The binder covers a largely hydrophobic surface, formed by helices and loops and bordered by glutamates, on the response regulator receiver and SARP domain protein from Chthoniobacter. All structures and binding effects described here are computed rather than measured.

Target sequence: MSTLRILHVDDEVALTTIFQIVLEGSGRYEVREESCGRRALDTAREFRPDLILLDKEINGMNGEEVAAKLQEDPTLRGVPIAFVTGGVTRDEAAAESVPTLPKPVSPSELLRFVDDLLNFNACVGSEAK

Starting binder, 63 residues: DEDRKKRLMKRLEKLAKLLKEMKDKGKVKEVRSLFRYILIYLYEEGNKEGIKLMEKAIDEIFA

In silico complex, binder last:
């Protein structure tokens, strides 16, 4: 089985490095980092991700505006977008219309969040008896 | 998997350098938070080599 492709857009390079370590460590994903919100669309077009993870604040840019630009692009039609962001409570994240994972998260929580969005079997394996 | 293990160790070395740079810029709380995050992952994986690398890095960063 081929790996699924994840684009992670966050200006904190140490965090994008950590997410790459954790997600690629599962063996299920290939992760591309992007630290510049203005390049997110170009990088997404080149990489052709199966999932895009965005911080809501990227170099002072509004991550929701970045998400809107990505959603408008016809080459990215059907690619799910989710936020991973700090400074929000669990209740605030649950109220979002776009899937949102509040920071900080454990490595296991990150993997489950991504697995669920991509319908991987790690969280739903109990259906197979 | 030897190739995956080698890639992981390279990325941990990169991470240690990035965290040192962040600490030098005064981002102490963020550095500590990210160290905790990666250590949790390494413990869950049972990666003793990675744990040693990161523990040595934190000692050097906060010496």
């Amino acid at each position: 089985m081929s790996t699924l492709r994840i684009l992670h857009v966050d200006d904190e390079v140490a965090l994008t490095t950590i997410f790459q370590i954790v997600l690629e460590g599962s063996g299920r994903y290939e992760v591309r980092e992007e630290s510049c919100g203005r390049r997110a669309l170009d990088t997404a077009r080149e990489f052709r991700p199966d999932l895009i993870l965005l911080d809501k604040e990227i170099n002072g840019m509004n991550g929701e505006e970045v998400a809107a630009k990505l959603q408008e692009d016809p080459t990215l039609r059907g690619v799910p977008i989710a936020f991973v962001t700090g400074g929000v409570t669990r209740d605030e994240a649950a109220a979002e219309s776009v899937p949102t994972l509040p920071k900080p998260v454990s490595p296991s929580e990150l993997l489950r969040f991504v697995d669920d969005l991509l319908n991987f079997n790690a969280c739903v394996g109990s259906e197979a008896k | 998997d030897e190739d995956r293990k080698k890639r992981l160790m390279k990325r941990l070395e990169k991470l240690a350098k990035l965290l040192k740079e962040m600490k030098d810029k005064g981002k102490v709380k963020e550095v500590r938070s990210l160290f905790r995050y990666i250590l949790i992952y390494l413990y869950e994986e049972g990666n003793k080599e990675g744990i040693k690398l990161m523990e040595k890095a934190i000692d050097e960063i906060f010496a």

The binder's first helix lays Leu8, Arg11, Leu15 and Leu18 along the target helix that carries Ala14, Ile18 and Ile21. Its second helix contributes Leu34, Tyr37, Ile38, Ile40 and Tyr41, extending the interface to target Pro107. Each design is built on and compared with the best so far, called the reference.

Introducing L12V/Y41W gives much looser predicted binding. In the reference, binder Leu12 grazes target Ile21, while Tyr41 rests against target Ile21, Val22 and Pro107. The variant cannot be placed reliably. Tryptophan may be too bulky here, but its effect cannot be separated from that of L12V.

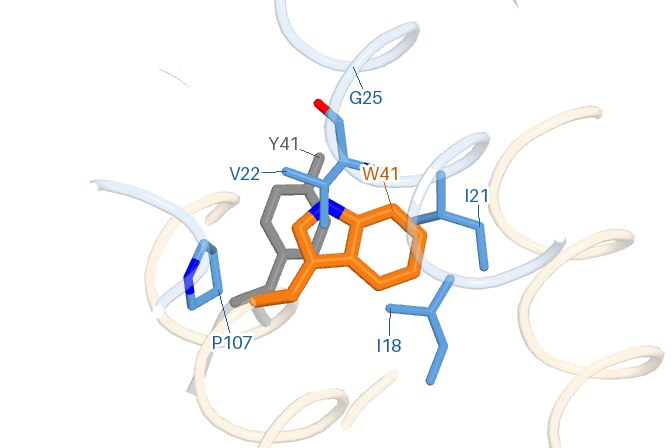
Y41W laid onto the reference pose near target Ile21, Val22 and Pro107, with the old side chain gray, the new one orange and target residues blue. The close-ups each come from a single predicted structure, whose polar contacts are dashed; a bond that most other predictions lack is treated as absent in the text.

According to the prediction, K14Q/E44L makes the binder worse at holding the target. Neutral Gln14 gives up a salt bridge to target Glu33, and Leu44 loses a marginal contact with target Pro107 and Ser108. Binder Met22 and Lys27 also release target Glu12, so reduced charge pairing may contribute.

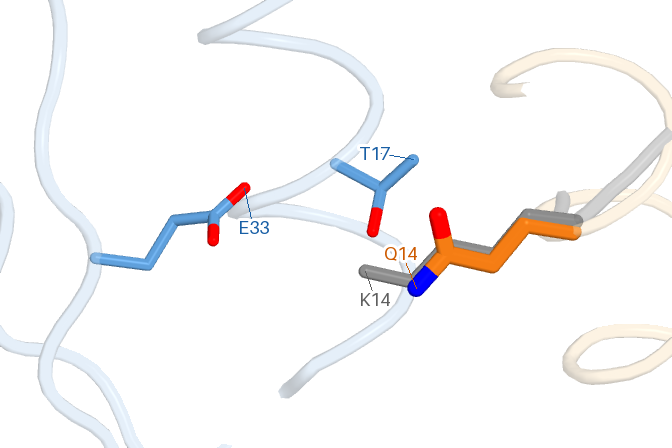
K14Q beside target Thr17 and Glu33.

R11I/L15Q seems to hurt modelled binding severely. It removes the Arg11 salt bridge to target Glu24 and puts a polar amide where binder Leu15 meets target Ala14 and Ile18. No dependable pose results, plausibly in part because glutamine suits that nonpolar patch poorly.

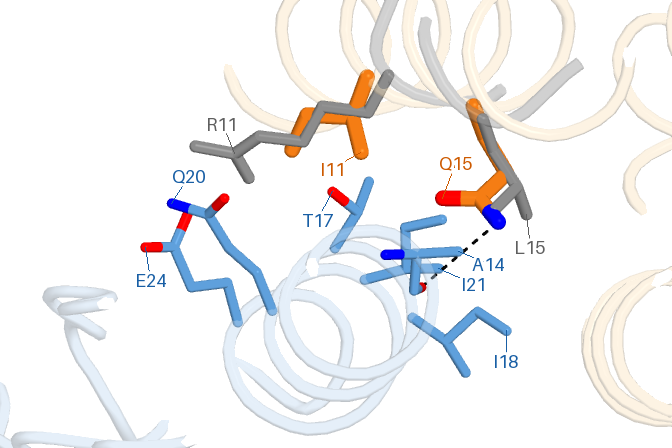
R11I/L15Q with target Ala14, Ile18, Ile21 and Glu24.

The L15G/L18I variant is expected to associate far less readily than the reference. Binder Gly15 has no side chain to cover target Ala14 and Ile18, and binder residue 18 shifts from target Val13 and Ala14 to Thr17. Neighbouring contacts rearrange too, suggesting that the first helix sits differently.

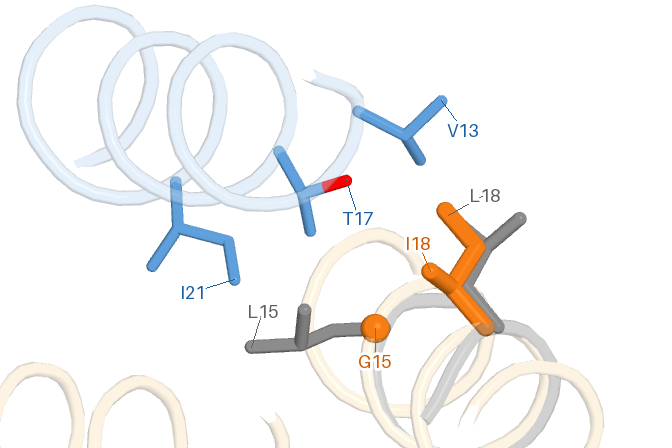
L15G/L18I near target Val13, Thr17 and Ile21, with the old binder laid onto the new pose.

For I40Y/Y41M, the computed verdict is strongly unfavorable. Both original side chains lean on target Pro107, and the variant has no trustworthy placement. Losing the Tyr41 ring, which also reaches target Ile21 and Val22, is one possible cause.

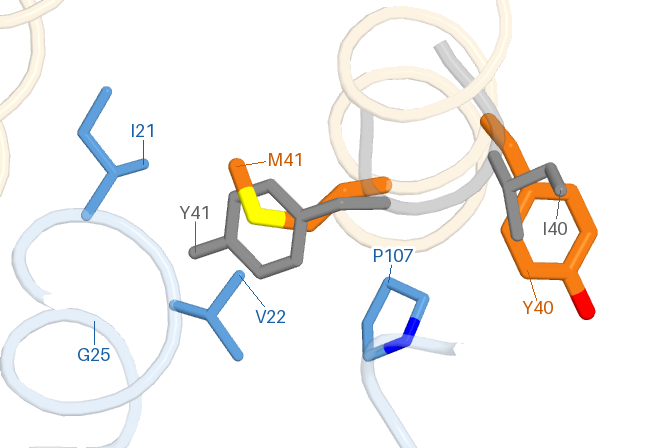
I40Y/Y41M with target Ile21, Val22 and Pro107.

Against the target, R11Q/I40T is predicted to perform on par with the reference. Binder Gln11 stays on target Ile21 and hydrogen-bonds to Gln20, while Thr40 still meets target Pro107. Binder Arg7 takes over the salt bridge to target Glu24, which may compensate for the missing charge.

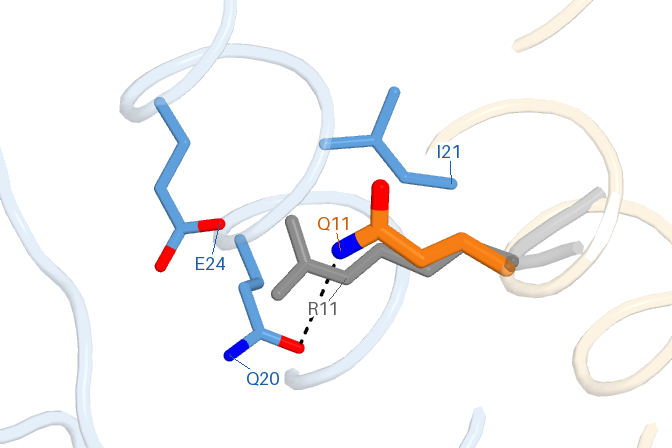
R11Q beside target Gln20, Ile21 and Glu24.

With L12A/K14M, modelled binding becomes much looser. Alanine shortens a side chain that only skims target Ile21, and methionine cannot form the salt bridge to target Glu33. Without a credible pose, the size of the loss remains unexplained.

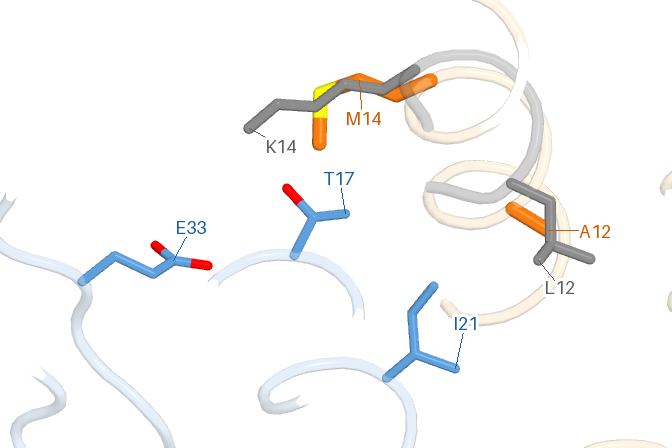
L12A/K14M with target Thr17, Ile21 and Glu33.

The prediction is that D1S/S33Q makes the binder better at holding the target. Neither the N-terminal residue nor position 33 in the second helix makes a persistent target contact before or after, so contacts do not explain the gain. This design replaces the starting binder as the reference.

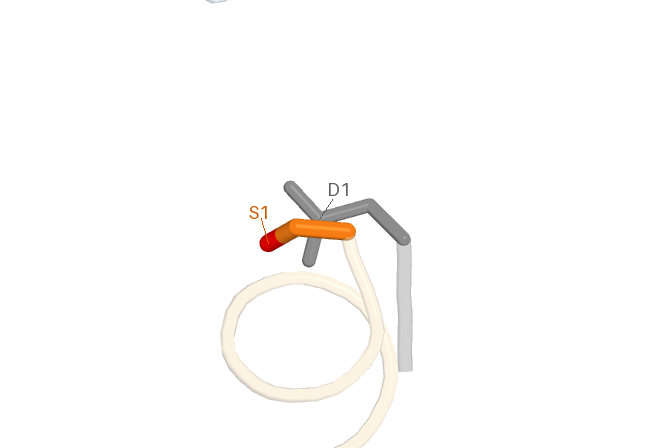
D1S, with no target residue close enough to draw.

R7K/Y37M appears to help computed binding. Binder Lys7 forms a salt bridge with target Glu24, which Arg7 only brushes. Binder Met37 gives up the tyrosine's hydrogen bonds to the backbone of target Val105 and Ser106, but keeps contact with Ile18, Val105 and Pro107 and adds Phe19 and Leu110. Binder Leu34 and Ile38 also gain nonpolar contacts. Flexible methionine may fit this hydrophobic site more closely, although neither substitution is tested alone. Both are carried forward in the new reference.

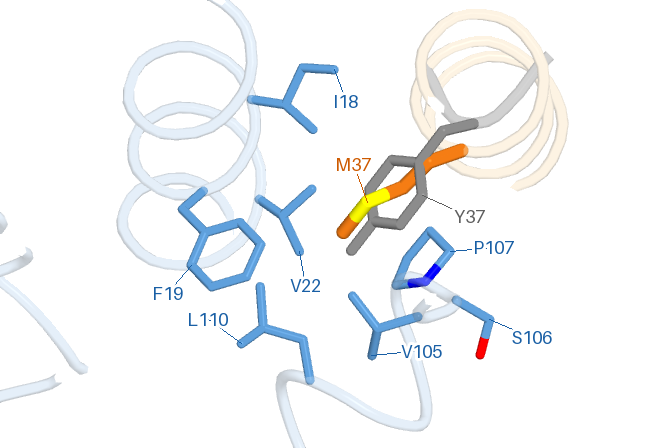
Y37M among target Ile18, Phe19, Val105, Pro107 and Leu110.

The R11L/E44Q variant is expected to associate about as readily as the reference. Binder Leu11 loses the polar links to target Gln20 and Glu24 but lies against Thr17, Gln20 and Ile21, while binder Gln44 stays peripheral. A regained salt bridge from Lys14 to target Glu33 may offset the loss.

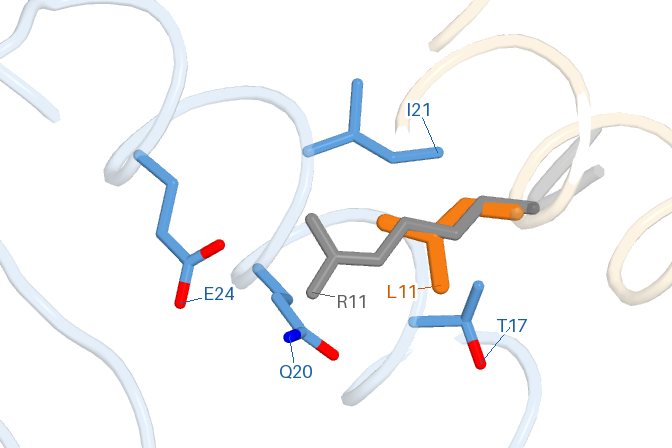
R11L with target Thr17, Gln20, Ile21 and Glu24.

For K27H/I38L, the predicted effect on binding is unfavorable. His27, in a binder loop, loses the salt bridge to target Glu12, and Leu38 only grazes target Ile18 and Ile21, where isoleucine sits firmly. Either the lost charge or the altered branching could be responsible.

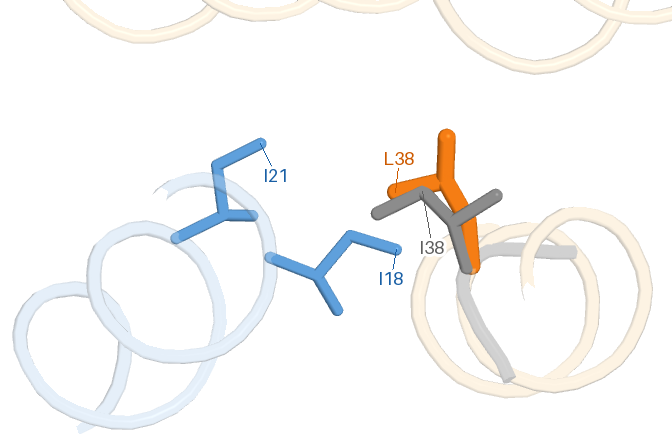
I38L beside target Ile18 and Ile21.

Q33V/E44Y performs about level with the reference in the model. Binder Gln33 rests on target Pro104 in the current reference, and valine scarcely reaches it. Tyr44 loses a faint contact with target Pro107. Both contacts appear dispensable.

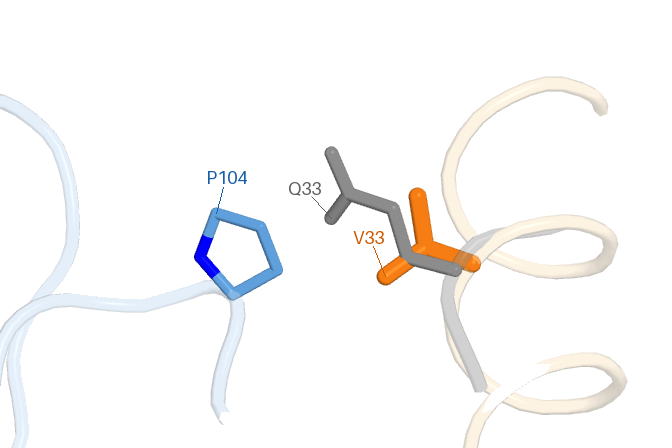
Q33V beside target Pro104.

Introducing L18D/E44K leaves predicted binding roughly steady. Binder Asp18 keeps contact with target Val13 but not Ala14, and Lys44 has no lasting partner on the target. Tolerance of a charge suggests that binder position 18 is partly exposed to solvent.

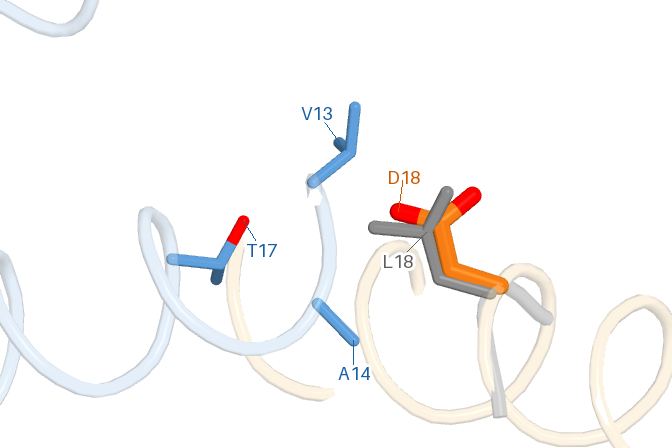
L18D with target Val13, Ala14 and Thr17.

As modelled, L8Y/I40P weakens the binder's hold on the target. Tyr8 preserves contact with target Ile21, whereas Pro40 loses target Pro107, and the distant contacts with target Glu12 disappear. Proline lacks a backbone amide hydrogen and may distort the second helix.

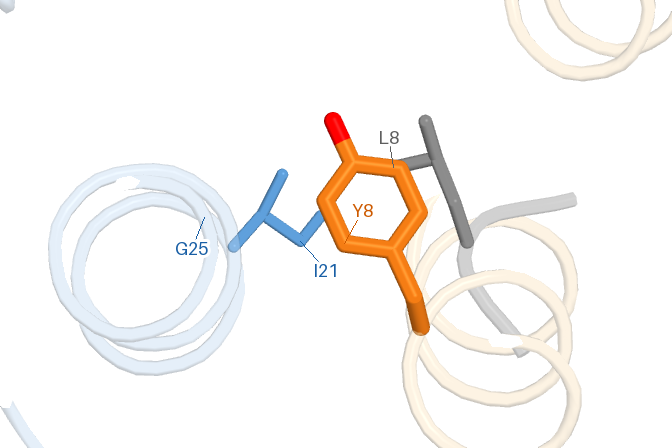
L8Y beside target Ile21 and Gly25.

R11K/I40M seems to make little difference to predicted binding. Binder Lys11 loses target Gln20 but keeps Ile21 and the Glu24 salt bridge, and binder Met40 still covers target Pro107, consistent with two conservative substitutions.

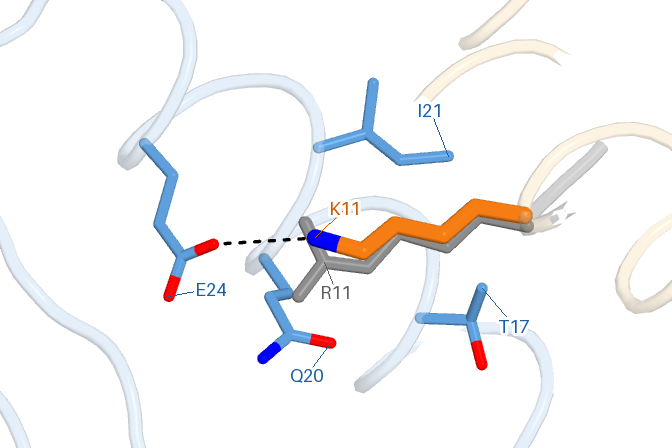
R11K with target Thr17, Gln20, Ile21 and Glu24.

The L18W/I40H variant is expected to associate less readily than the reference. Binder Trp18 still meets target Val13 and Ala14, and binder His40 still meets target Pro107. Both substitutions exchange an aliphatic side chain for an aromatic one, but the unchanged contacts offer no explanation for the loss.

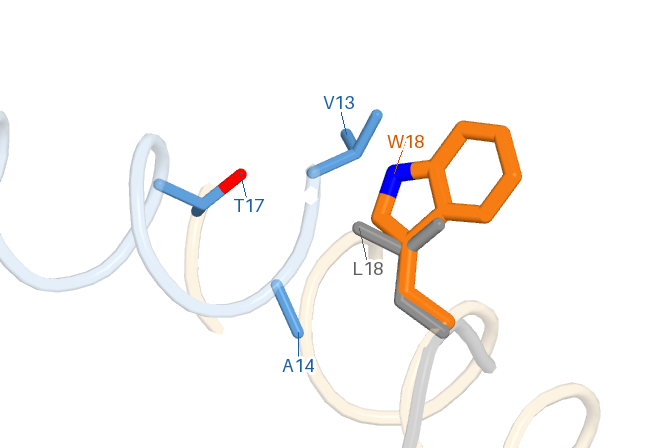
L18W with target Val13, Ala14 and Thr17.

For R11Q/D59A, the computed verdict is neutral. Binder Gln11 retains only target Ile21, suggesting that the arginine's polar links are not essential. Position 59, in the binder's third helix, has no stable target contact either way.

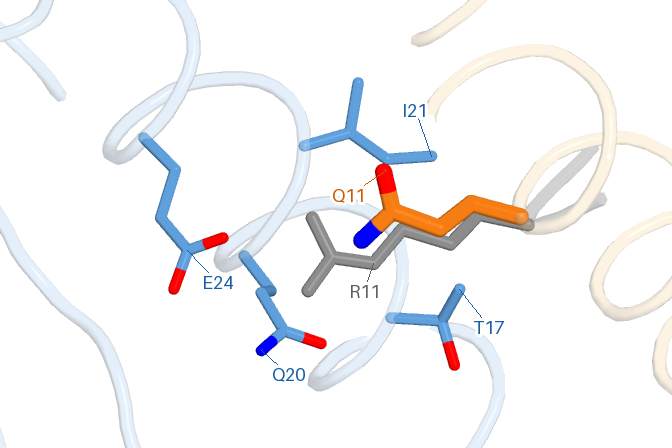
R11Q with target Thr17, Gln20, Ile21 and Glu24.

The best design overall carries D1S/R7K/S33Q/Y37M. It has a confidently modelled interface and is predicted to bind far better than the starting binder.

Final sequence: SEDRKKKLMKRLEKLAKLLKEMKDKGKVKEVRQLFRMILIYLYEEGNKEGIKLMEKAIDEIFA

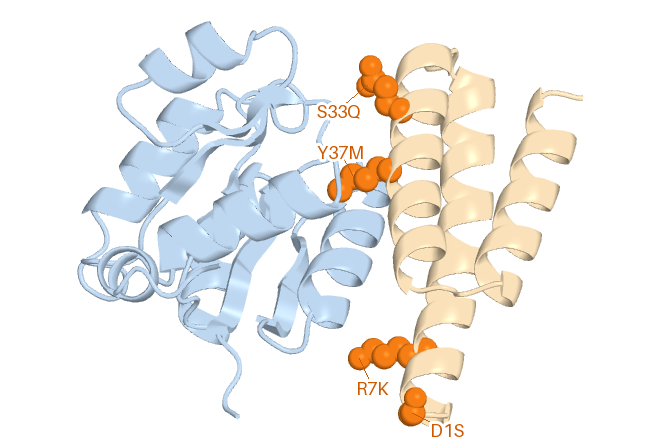
The whole final complex, with the target pale blue, the binder pale orange and the side chains of D1S/R7K/S33Q/Y37M as orange spheres.

The predictions favor a hydrophobic face over target Ala14, Ile18, Ile21 and Pro107, supplied by binder leucines 8, 15 and 34, flexible Met37, branched Ile38 and aromatic Tyr41. Around it they favor positive charges, with binder Lys7 facing target Glu24 and binder Lys27 facing target Glu12. Binder positions 11 and 44 accept varied side chains, and position 40 accepts threonine or methionine. Because all substitutions come in pairs, the cautions are inferences: avoid glycine or a polar residue at binder position 15, proline or aromatic rings at 40, shortening Leu12, and replacing Tyr41 or Lys14.